# Designing a nanobody against a plant MI domain

Our target is the MI domain of MA3 domain-containing translation regulatory factor 3 from Arabidopsis thaliana.

Target sequence: DAKDKISNLLEEYESSGLVSEACKCIHELGMPFFNHEVVKKALVMGMEKKKDKMMLDLLQESFSEGLITTNQMTKGFTRVKDGLEDLALDIPNAKEKFNDYVEYGKKNGWVSSSFLTSLTE

Starting nanobody, numbered sequentially: QWQLVESGGGLVQAGGSLRLSCTASGFTISSALTGWYRQTAGNEREWVAFINKRGQTNYADSVEGRFTISRDNAKNTVYLQMNSLKPEDTAVYYCAAIRLSYGGPFTEHYWGQGTPVTVSS

In silico complex, binder last:
Amino acid sequence: DAKDKISNLLEEYESSGLVSEACKCIHELGMPFFNHEVVKKALVMGMEKKKDKMMLDLLQESFSEGLITTNQMTKGFTRVKDGLEDLALDIPNAKEKFNDYVEYGKKNGWVSSSFLTSLTE
Amino acid sequence: QWQLVESGGGLVQAGGSLRLSCTASGFTISSALTGWYRQTAGNEREWVAFINKRGQTNYADSVEGRFTISRDNAKNTVYLQMNSLKPEDTAVYYCAAIRLSYGGPFTEHYWGQGTPVTVSS
């Protein structure tokens, strides 16, 4: 299913490090409705595997290429936020890392100020 | 090296218009996510508008409907048309281009020198 294909794509990217190939794979999946799942899984994977730069680079390039929109970024970040308490059980600094990712998105134009305000509630 | 030079800032009365220009050298403007940020004294730079590699545009909530970002690839230039200006639009406006970084910070922001815009009431 779509979630399995996205997981395989991200695992392949983790192994290869080839940002442009991963972006091509996202495009070729042809499932833009699920691109928020790419965002969610990339952020979680960055936390779990201590691969922050690798996963944020993929999201940045996907954004720069127009493959992932601001709405899809917002949805993905929201999904991570919603599960953050559970993530923190296994990843001690998950909340701190999530806040860092939000600041990164703010600085790179991924998210609006109104969205950022809603997250701090 | 990637260089960006802004022009077009100035003093304008509320309700007026200005057009900012940003000319790139050292890279092709359409090969990067480019856009405009603005900064008031004592605050971080905040994004205003972006144009991605595919020509799609995004705007901050505060300027949507009033500002238009565009790109002229033949002149290697990005523009910000600012209409219906308000006193709260007063800031230094910076052109920016974003590139992935290897070995350093997560992304590199290349900035112009800034062009001041003052909107008087």

Every structure and binding effect here is computed rather than measured.

## 1. Position 107

We begin in the binder's CDR3 loop, with T to V at position 107, and predicted binding is preserved. Valine rests against target Q60 just as the similarly shaped threonine does, so the hydroxyl seems dispensable. The starting design remains our template, the best so far, on which each candidate is built.

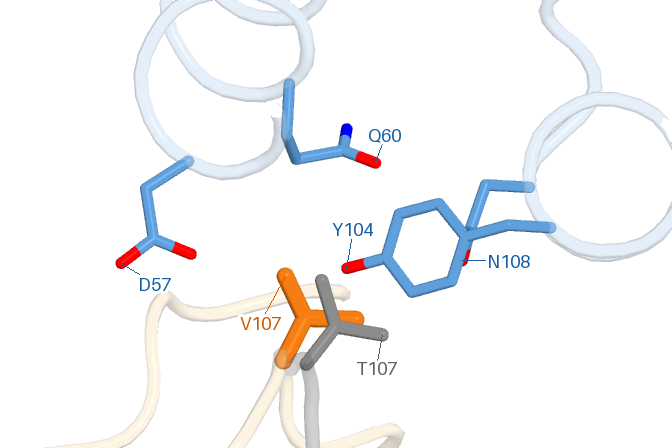
T to V at position 107, old side chain gray and new orange, with target D57, Q60, Y104 and N108 in blue. The close-ups each come from a single predicted structure, whose polar contacts are dashed; the description keeps to bonds found in a majority of the models.

## 2. Positions 54 and 103

The likely effect of R to N at position 54, in CDR2, with G to E at position 103, in CDR3, is that binding gets neither stronger nor weaker. Asparagine keeps arginine's hydrogen bond to the backbone of target E65, suggesting that positive charge is optional there. The glutamate finds no steady partner. We keep neither.

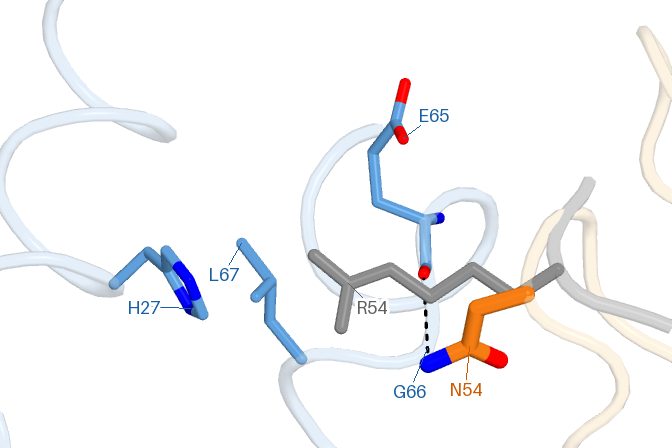
R to N at position 54, with target H27, E65, G66 and L67.

## 3. Position 56

When Q to Y at position 56 is introduced in CDR2, the predicted complex is far weaker. Glutamine only grazes target G66, yet with tyrosine the binder cannot be placed reliably. That faint contact doesn't explain the loss, and the template stands.

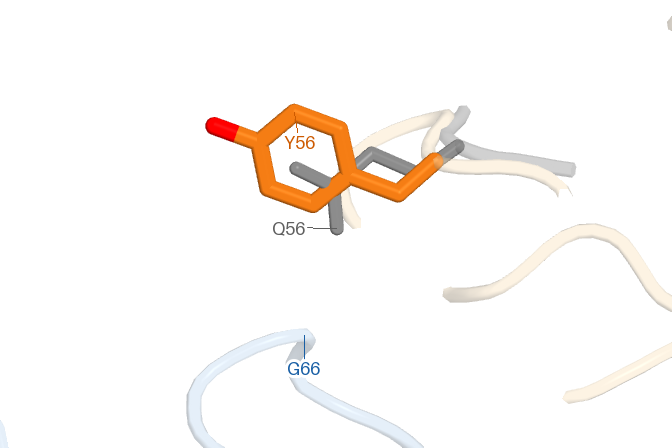
Q to Y at position 56, with target G66.

## 4. Position 107

Under T to L at position 107, modelled binding is preserved. Leucine also leans on target Q60, so there appears to be room for it. In the binder's framework, W47 gains a hydrogen bond to the target backbone while Y37 loses one. We keep the template.

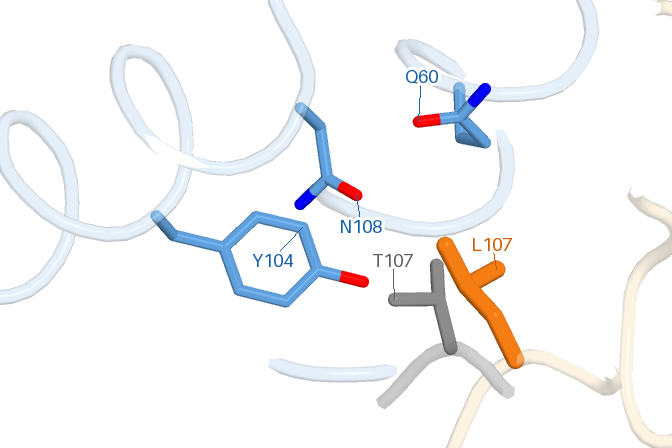
T to L at position 107, with target Q60, Y104 and N108.

## 5. Positions 106 and 107

Now take F to Y at position 106 with T to N at position 107. The likely effect is little change in binding. Asparagine hydrogen-bonds to target Q60, Y104 and N108, but the neighbouring ring leaves target K53 and L56, keeping only Y104. Perhaps the new bonds merely offset lost packing. This candidate is set aside.

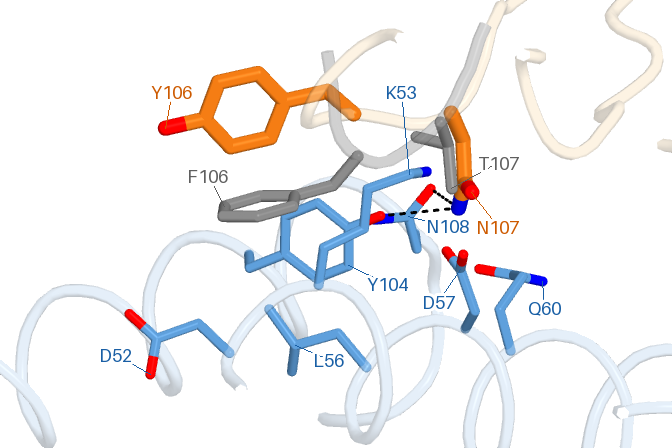
F to Y at position 106 and T to N at position 107, with target K53, L56, Q60, Y104 and N108.

## 6. Positions 58 and 106

When we introduce N to L at position 58, in CDR2, and F to A at position 106, the computed complex is much weaker, with no dependable arrangement. Asparagine only brushes target F63 and T70, whereas phenylalanine lies against target K53, L56 and Y104. Losing the ring is a plausible cause, but we cannot separate the substitutions. Both are dropped.

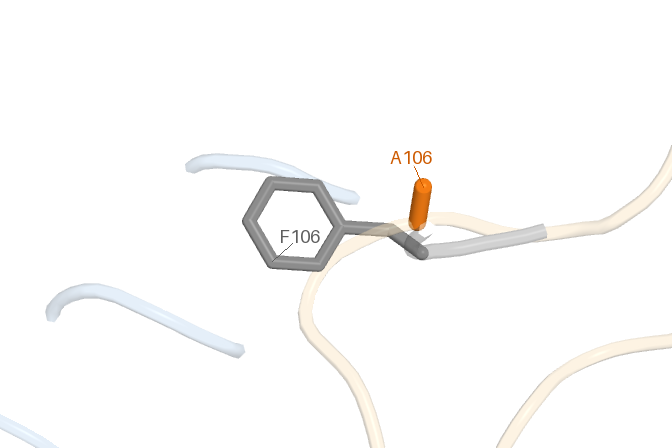
F to A at position 106, with the old binder laid onto the new pose and no target residue drawn.

## 7. Position 109

Predicted binding under H to Y at position 109, in CDR3, is severely impaired. Histidine hydrogen-bonds to target N108; with tyrosine, the binder's placement becomes uncertain. The longer side chain may be unable to reproduce that bond's geometry. Histidine stays.

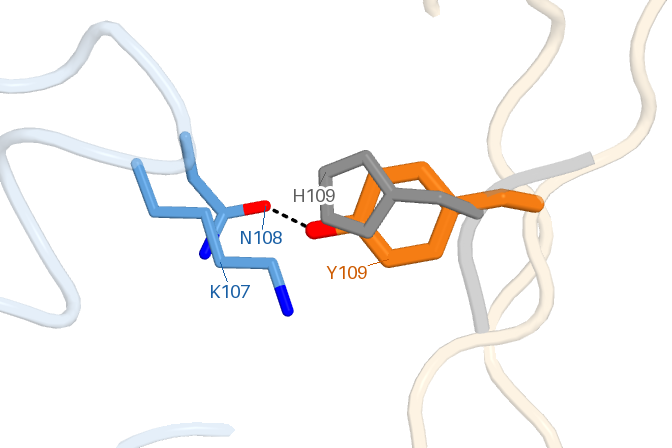
H to Y at position 109, with target K107 and N108.

## 8. Position 98

The likely effect of I to N at position 98, also in CDR3, is that binding gets far weaker. Isoleucine sits against target Q60, and asparagine yields no trustworthy complex. Remember that glutamine has a hydrocarbon stem, which may be better served by a nonpolar neighbour. We retain isoleucine.

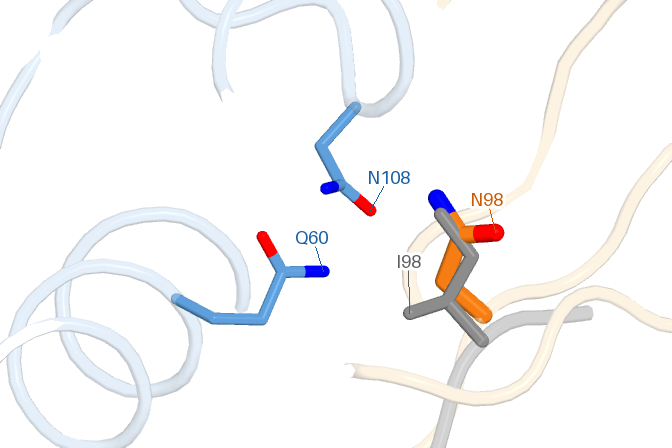
I to N at position 98, with target Q60 and N108.

## 9. Positions 100 and 107

With L to H at position 100 and T to I at position 107, the modelled complex is far weaker. In the template, leucine touches target V19, D57 and Q60, and threonine touches Q60; the candidate has no clear docking position. Since position 107 tolerates valine and leucine, the polar histidine is the likelier cause, though it is never tried alone. Neither goes forward.

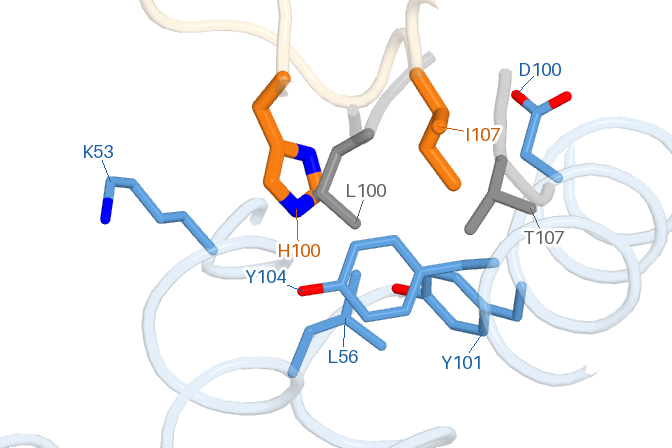
L to H at position 100 and T to I at position 107, old binder overlaid on the new pose, with target K53, L56, D100, Y101 and Y104.

## 10. Position 106

Under F to Y at position 106 alone, predicted binding is improved. Tyrosine meets target K53, L56 and Y104, just as phenylalanine does, so the contacts don't explain the gain. Candidate 5 has this substitution without the benefit, suggesting that its neighbour at 107 matters. This becomes our template.

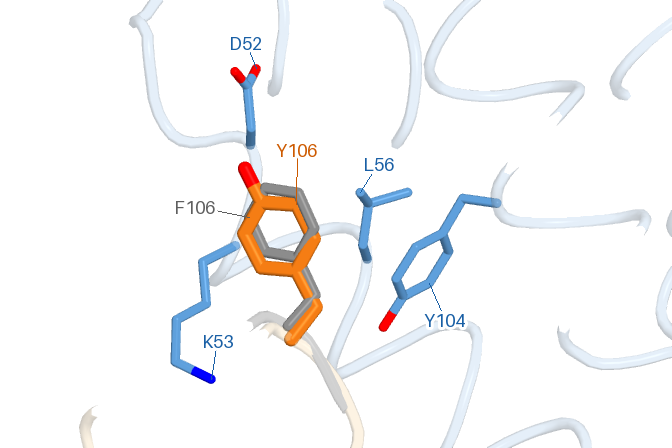
F to Y at position 106, with target D52, K53, L56 and Y104.

## 11. Positions 33 and 53

The expected effect of L to T at position 33, in CDR1, with K to Y at position 53, in CDR2, is much weaker binding. Binder L33 nestles against target F63 and S64, while binder K53 forms salt bridges with target E61 and E65. Replacing both leaves no convincing complex. Reduced packing, lost charge or both could be responsible, and we discard the pair.

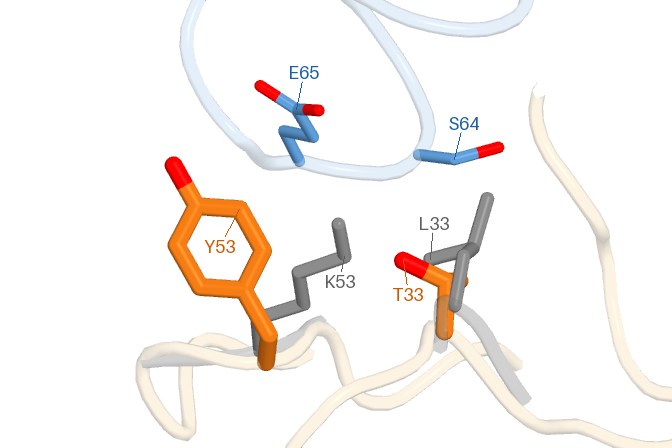
L to T at position 33 and K to Y at position 53, old binder overlaid on the new pose, with target S64 and E65.

## 12. Positions 58 and 105

When N to T at position 58 and P to S at position 105 are introduced, the predicted complex is tighter. Position 58 gives up the template's hydrogen bond to target T70. In CDR3, proline skims target K53, whereas serine skims target G17, L18, V19 and D57. Binder L100 also trades target D57 and Q60 for S20 and E61. Removing proline's constraint may let the loop resettle, though neither substitution is isolated. Both enter the template.

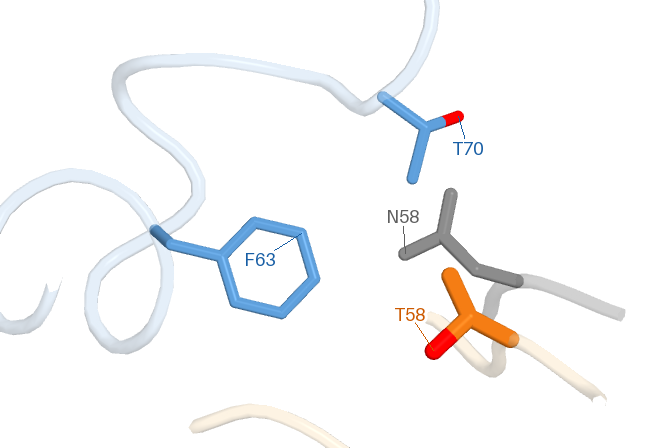
N to T at position 58, with target F63 and T70.

## 13. Positions 58 and 107

Computed binding under T to N at position 58 and T to V at position 107 is slightly improved. The restored asparagine, like threonine, only brushes target F63 and T70. Valine replaces a hydrogen bond to target D57 with packing and stays against Q60. It makes little difference in candidate 1, so it may suit the shifted loop better, but either substitution could contribute. We carry both forward.

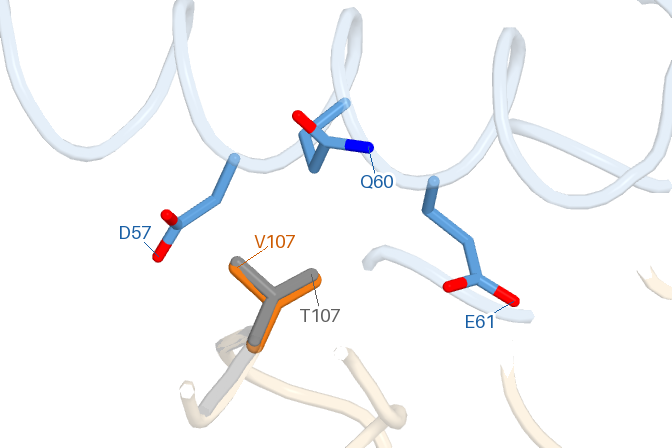
T to V at position 107, with target D57, Q60 and E61.

## 14. Positions 54 and 100

The likely effect of R to Y at position 54 with L to Y at position 100 is that binding gets far weaker. The binder docks differently: position 54 leaves target E65 and G66 for E48, and position 100 leaves target V19, S20 and E61 to hydrogen-bond with D90. One or both rings may be too bulky for the original fit. The template stands.

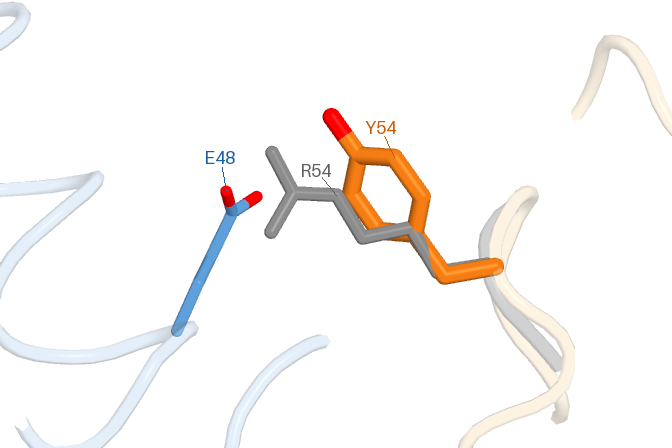
R to Y at position 54, old binder overlaid on the new pose, with target E48.

## What this target wants

Our best design is candidate 13, predicted to bind far better than the start. It carries P to S at position 105, F to Y at position 106 and T to V at position 107.

Final sequence: QWQLVESGGGLVQAGGSLRLSCTASGFTISSALTGWYRQTAGNEREWVAFINKRGQTNYADSVEGRFTISRDNAKNTVYLQMNSLKPEDTAVYYCAAIRLSYGGSYVEHYWGQGTPVTVSS

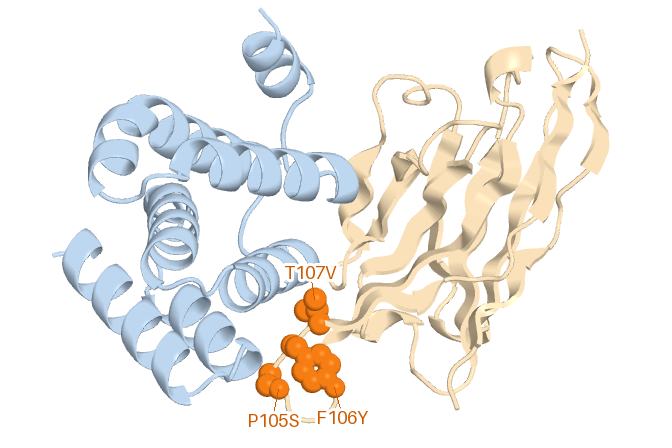
The final complex, target pale blue and binder pale orange, with side chains that differ from the start as orange spheres.

So what do the predictions favor? In CDR2, they favor a positive K53 facing target E61 and E65, and a hydrogen-bond donor at 54 for the E65 backbone. Nonpolar side chains supply much of the packing: binder L33 on target F63 and S64, I98 on target Q60, and L100 on target V19, S20 and E61.

Further along CDR3, they favor serine, tyrosine and valine together at 105 to 107, with the backbone of binder G104 hydrogen-bonding to target V19 and S20. Binder Y106 and H109 look worth keeping, although neither is a main contact in the final model.

They argue against asparagine at 98 and tyrosine at 56 or 109. Less certainly, because the evidence comes from pairs, they also discourage removing the ring at 106, putting a ring at 100, or replacing binder L33 and K53 together.